Side-chain swaps in a nanobody against a probable uroporphyrin-III C-methyltransferase

The starting design is a nanobody (VHH) of 119 residues that sits with all three of its binding loops, the CDRs, against a probable uroporphyrin-III C-methyltransferase from Actinomycetes. Every complex described here is a computed model, and every binding outcome is predicted from those models rather than measured.

Target sequence: MQPTVVRVARVADPAGPADGVRVLVERLWPRGTARTAVVLDGWYRGLAPSDELRTWYGHDPSRFAEFAERYRAELRETDRAAALDRLRELAAGGPVTLLTASGSPAISQAAVLAEVLTGEG

Starting design: EVQLVESGGGLVQAGGSLRLSCAASGFTFSNYVMGWYRQAPGKQRVVVASIYRGGRTDYANSVKGRFTISRDNAKNTVYLQMNSLKPEDTAVYYCARWFFFDDRDDISWGQGTQVTVSS

Numbering runs sequentially along each chain and follows no antibody scheme. In CDR1, Val33 rests on target Asp41. In CDR2, Tyr52 and Arg53 gather around the same aspartate, while Arg56 reaches the target helix bearing Leu90 and Gly93. In CDR3, Phe99, Phe100 and Asp102 lie along the target stretch from Leu40 to Gly46, the Phe101 backbone hydrogen bonds to target Arg86, and Arg104 sits near that arginine. Each step makes one or two swaps in the current lead, the best binder design so far.

Step 1 changes Asp102 to Gln. The aspartate lies against target Tyr44 and hydrogen bonds to the backbone of target Gly46. The predicted effect is negative. The variant has no reliable placement on the target, so its contacts are unknown, but a longer, neutral side chain may be a poorer partner for that backbone than a short carboxylate.

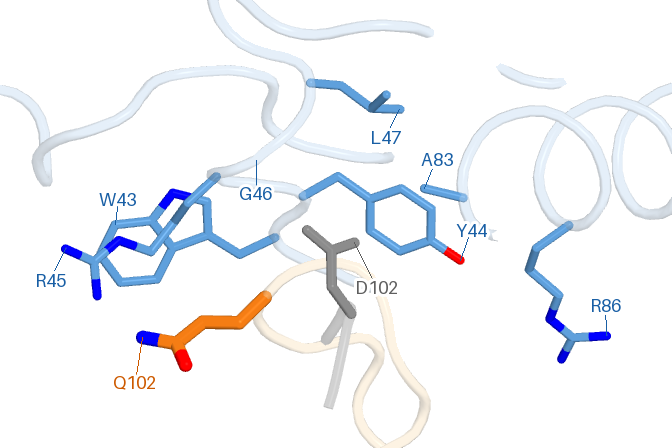
Asp102 to Gln near target Tyr44, Gly46 and Arg86, with the old side chain in gray, the new one in orange and target residues in blue. Throughout, dashed lines are the polar contacts of just the one model drawn; the text goes by what most predictions agree on, which may be fewer bonds.

Step 2 pairs Thr28 to Phe with Arg56 to Trp. Thr28 has no lasting contact with the target, whereas Arg56 touches target Val21 and Gly93 and hydrogen bonds to the Leu90 backbone. Together the swaps have a negative predicted effect, and the binder's position becomes uncertain. A rigid indole may be unable to match arginine's reach, though either swap could be responsible.

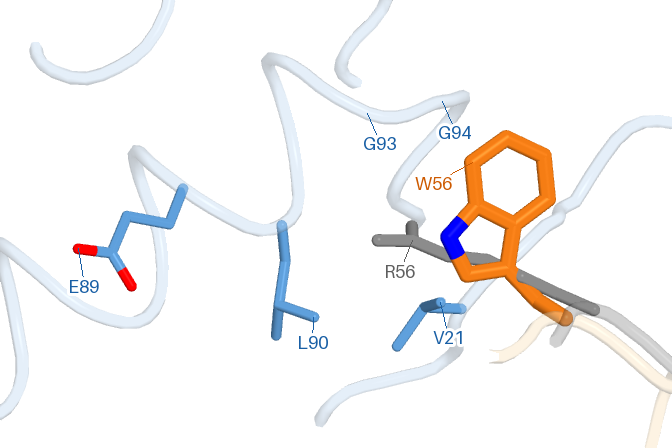
Arg56 to Trp beside target Val21, Leu90 and Gly93.

Step 3 takes Arg56 to Gly, removing the side chain that spans target Val21, Leu90 and Gly93. The predicted effect is negative, and no trustworthy complex emerges. As a lone swap, it suggests that arginine's packing and hydrogen bond matter, although glycine may also loosen the loop.

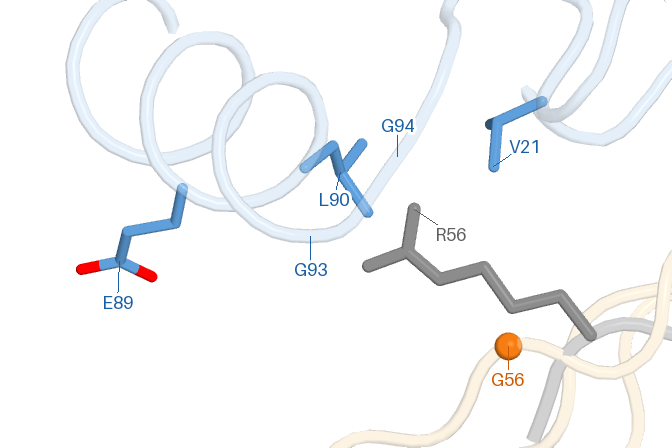
Arg56 to Gly with target Val21, Leu90 and Gly93.

Step 4 combines Tyr52 to Asp with Arg56 to Leu. Tyr52 covers target Val21, Asp41 and Leu90, next to the hydrogen bond from Arg56. The predicted effect comes out negative, with the docking unresolved. A new carboxylate could repel target Asp41, and leucine's side chain cannot hydrogen bond, but these possible costs cannot be separated.

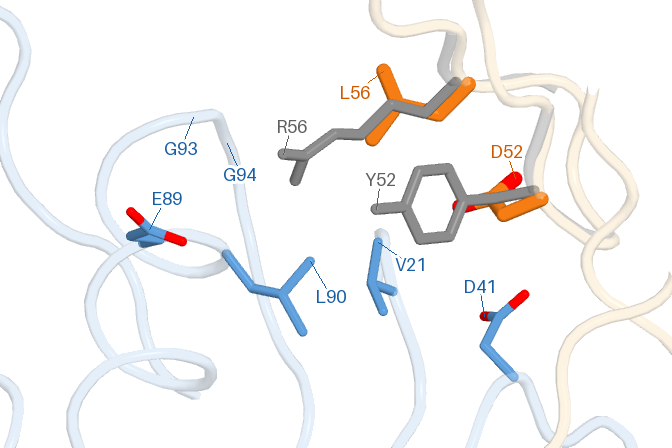
Tyr52 to Asp and Arg56 to Leu, overlaid on the earlier design's pose near target Val21, Asp41 and Leu90.

Step 5 swaps Tyr32 to His and Arg104 to Asn. Tyr32 makes no consistent contact, and Arg104 holds its positive charge close to that of target Arg86. For this pair the predicted effect is negative. Easing a charge repulsion would ordinarily be expected to help, and with no dependable model of the variant, contacts offer no explanation.

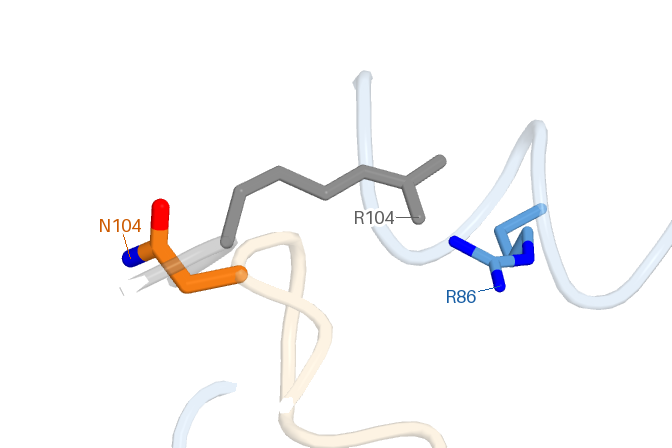
Arg104 to Asn beside target Arg86.

Step 6 changes Arg56 to Ser and Arg104 to His, replacing the arginine bonded to target Leu90 and the one near target Arg86. The predicted effect is negative, and the binder finds no clear seat. Serine is probably too short to stand in at position 56, though the histidine may contribute as well.

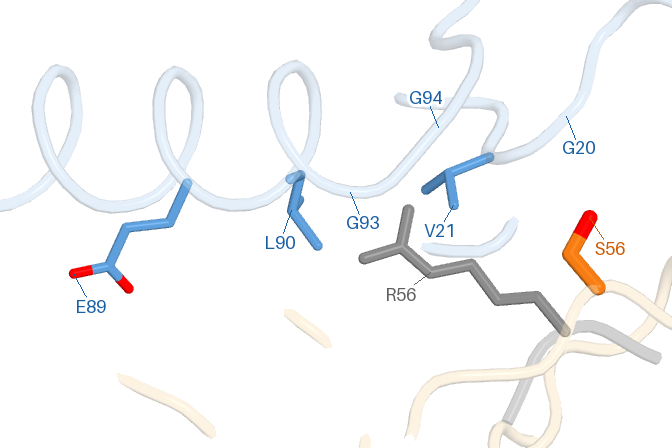
Arg56 to Ser near target Val21, Leu90 and Gly93.

Step 7 brings in Tyr32 to Trp and Asp102 to Trp. Of the old residues, only Asp102 engages the target steadily, at Tyr44 and Gly46. The swaps carry a negative predicted effect and leave the arrangement of the complex in doubt. Losing the aspartate's hydrogen bond is a plausible cause, as in step 1, but so is added bulk at either site.

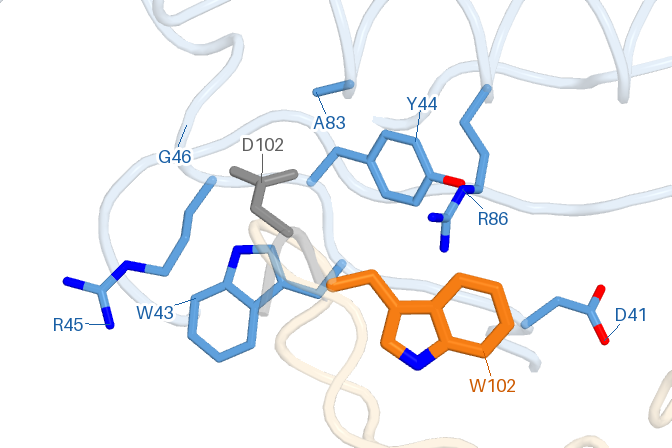
Asp102 to Trp among target Trp43, Tyr44, Gly46 and Arg86.

Step 8 turns Phe99 to Asn. The phenylalanine lies across target Arg35 and the loop from Leu40 to Trp43. Here the predicted effect is negative, and the new contacts cannot be read reliably. A small polar amide probably cannot supply the nonpolar packing that the ring gives this loop.

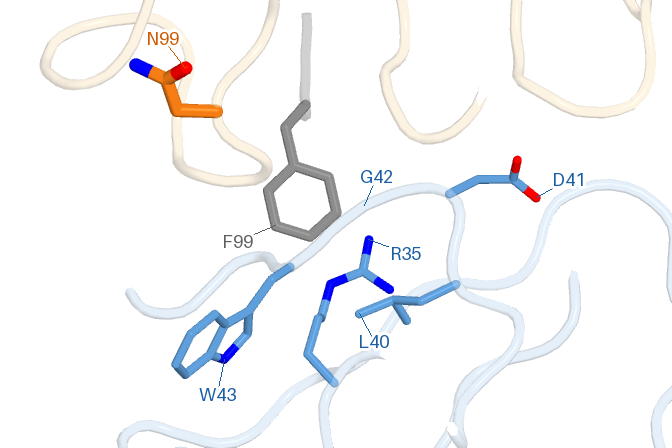
Phe99 to Asn against target Arg35 and Leu40 through Trp43.

Step 9 changes Tyr52 to Ile, where the ring meets target Val21, Asp41 and Leu90. Its predicted effect is negative, with no convincing fit to the target. Hydrophobic character alone seems insufficient, perhaps because a branched side chain lacks the ring's flat face and reach. The starting design remains the current lead.

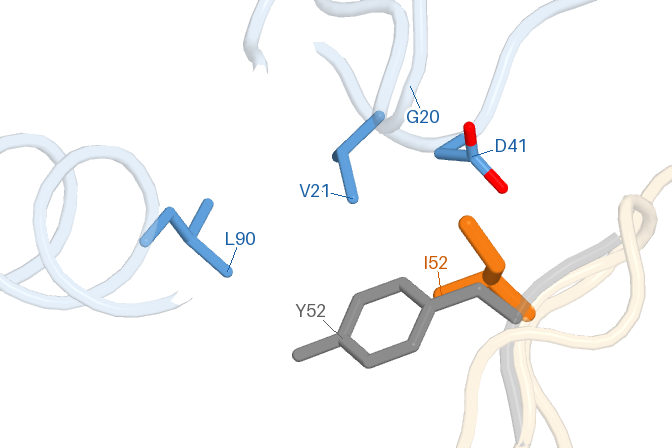
Tyr52 to Ile, overlaid on the earlier design's pose near target Val21, Asp41 and Leu90.

Step 10 takes Arg53 to Ala. The arginine runs along target Val39, Leu40 and Asp41, hydrogen bonding to the Leu40 backbone and, through its own backbone, to Asp41. The predicted effect is positive and large. Ala53 keeps only the bond to Asp41, and Tyr52 loses touch with target Leu90. However, binder Asn31 gains hydrogen bonds to the backbone of target Thr36 and Val38, and Arg56 meets target Gly20. Removing the long side chain apparently lets CDR1 settle against the target, so even a residue with many contacts can be in the way. This variant becomes the current lead.

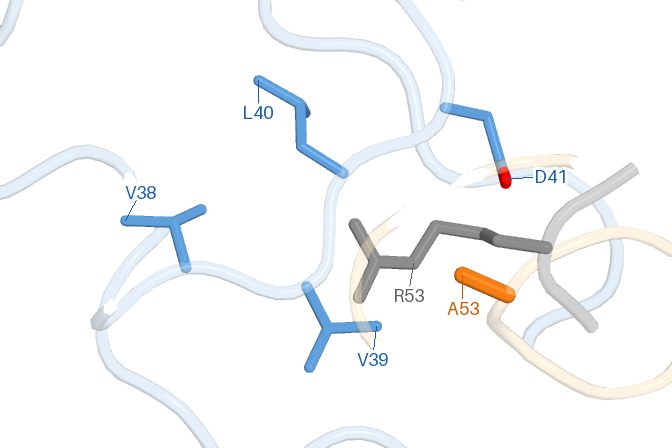
Arg53 to Ala alongside target Val38, Val39, Leu40 and Asp41.

Step 11 swaps Asp102 to Val. In the current lead, the aspartate still touches target Tyr44 and bonds to the Gly46 backbone. The predicted effect is negative. Valine contacts target Tyr44, Gly46 and Ala83 but makes no hydrogen bond. Tyr52 regains target Leu90, while Phe100 loses the contacts it has in the current lead with target Val21, Val23 and Asp41. Extra packing seems a poor trade for the polar anchor, and Asp102 stays.

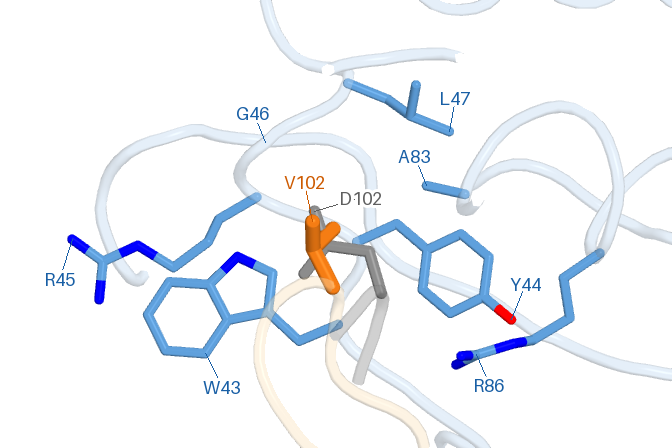
Asp102 to Val near target Tyr44, Gly46 and Ala83.

Step 12 pairs Trp98 to Ile with Phe101 to Val. Trp98 has no regular partner on the target, while Phe101 leans on target Trp43 and bonds through its backbone to target Arg86. The pair has a positive predicted effect. Ile98 only grazes target Asp41, and Val101 just brushes Trp43. Elsewhere, binder Asp102 gains a backbone-to-backbone hydrogen bond with Trp43, Phe100 meets Arg86 and Tyr52 recovers target Leu90, although Arg56 lets go of target Gly20 and Gly94. Smaller side chains may help CDR3 seat itself, but neither swap can be credited alone. Both are carried forward.

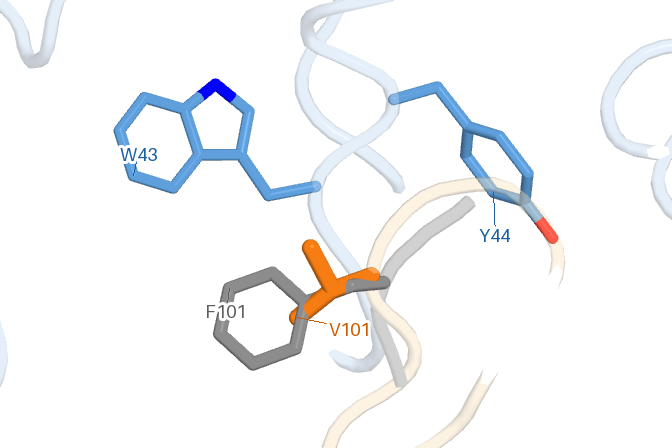
Phe101 to Val beside target Trp43 and Tyr44.

Step 13 changes Val101 to Phe and Arg104 to Pro. The old residues make only light contact, with target Trp43 and Arg86 respectively. Against the current lead, the predicted effect is negative. Phe101 resumes its packing on Trp43 and its backbone bond to Arg86, and Arg56 bonds again to target Gly94, but Pro104 makes no stable contact and binder Asn31 loses its hold on target Val38 and Val39. The ring, the proline's stiffness or both may shift the binder at CDR1's expense. Neither swap is kept.

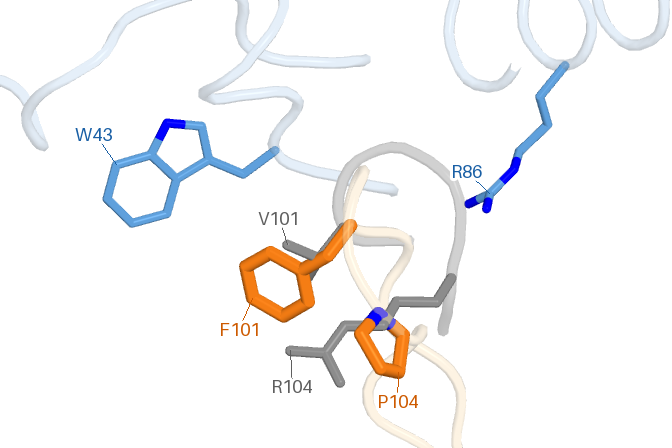
Val101 to Phe and Arg104 to Pro with target Trp43 and Arg86.

Step 14 combines Asn31 to Ser with Asp103 to Ser. Asn31 hydrogen bonds to the backbone of target Thr36 and Val38, touches Val38 and Val39, and bonds through its own backbone to target Arg35. Asp103 rests on target Ala82 and Ala83. The predicted effect proves negative. Ser31 retains only the bond to Arg35, and Ser103 merely skims target Arg86. Both serines appear too short to keep the old contacts, and either loss could matter. The current lead stands.

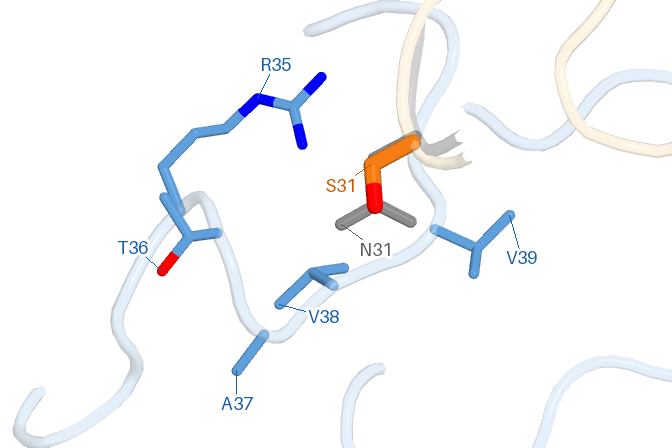
Asn31 to Ser along target Arg35 through Val39.

Step 15 turns Phe99 to Leu, where the ring still covers target Arg35 and Leu40 through Trp43. The swap's predicted effect is positive. Leucine keeps the loop contacts and gives up Arg35, while Arg56 parts from target Val21 and Asp103 from target Ala82. These losses do not explain the gain. Taken with the asparagine of step 8, the result suggests that the site needs a nonpolar side chain and accommodates leucine more easily than a ring. Leu99 joins the current lead.

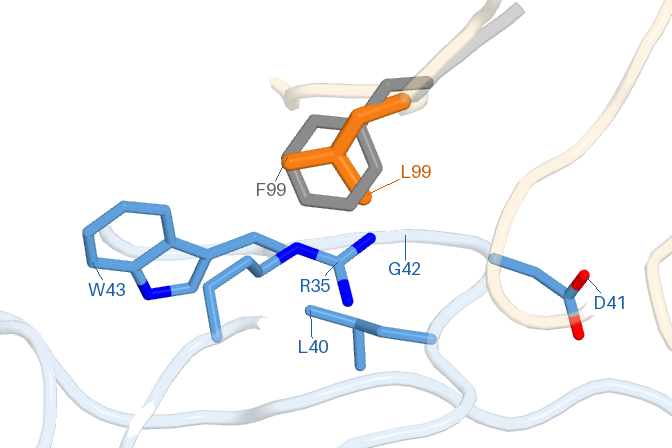
Phe99 to Leu against target Arg35 and Leu40 through Trp43.

Step 16 swaps Ser30 to Met, at a position in glancing contact with target Val39. The predicted effect is about neutral. Methionine makes the same faint contact, probably because the position lies at the rim of the interface, and Ser30 is retained.

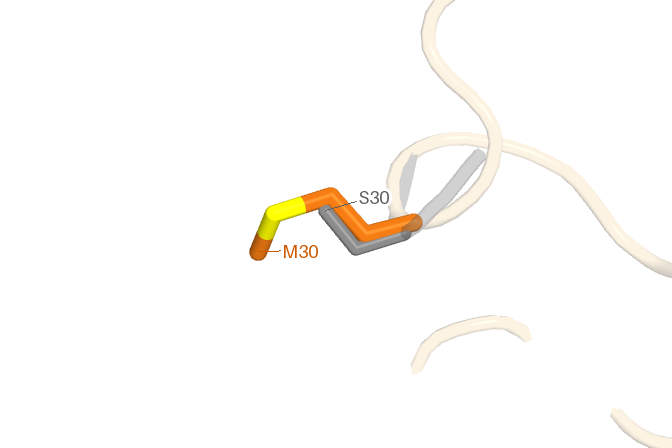
Ser30 to Met, with no target residue near enough to be drawn.

The best design overall comes from step 15 and carries Arg53 to Ala, Trp98 to Ile, Phe99 to Leu and Phe101 to Val. Relative to the start, their combined predicted effect is strongly positive, and the interface is modelled with confidence.

Final design: EVQLVESGGGLVQAGGSLRLSCAASGFTFSNYVMGWYRQAPGKQRVVVASIYAGGRTDYANSVKGRFTISRDNAKNTVYLQMNSLKPEDTAVYYCARILFVDDRDDISWGQGTQVTVSS

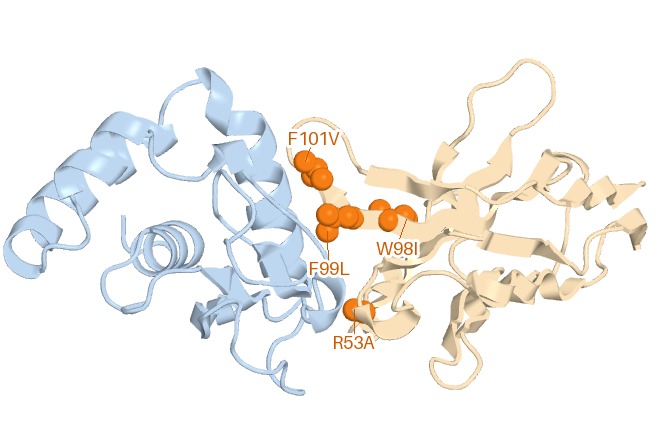
The whole final complex, with the target in pale blue, the binder in pale orange and the side chains that differ from the start as orange spheres.

For this target, the predictions favor a binder that follows the exposed backbone from Thr36 to Gly46 with hydrogen bonds. Binder Asn31 supplies an amide for target Thr36 and Val38, and binder Asp102 a short carboxylate for target Arg45 and Gly46. The binder's own backbone does much of the rest, with Asn31 bonding to target Leu40, Ala53 to target Asp41, and Phe100 to target Asp41 and Trp43. Around these bonds, the predictions favor a nonpolar leucine at binder position 99, a tyrosine at 52 over target Val21, Asp41 and Leu90, and a long arginine at 56 reaching the Leu90 backbone. In the final model, target Arg86 is held by the binder's Val101 backbone and a salt bridge from Asp105.

The predictions also favor less bulk in places, clearly at binder position 53 and jointly at 98 and 101, while a longer side chain at 30 adds nothing evident. They argue against replacing the binder's Tyr52, Arg56 or Asp102, putting a small polar residue at 99, or shortening Asn31 and Asp103 together. Every variant that replaces Arg104 also fares worse, though always alongside another swap, so that residue's own role remains open.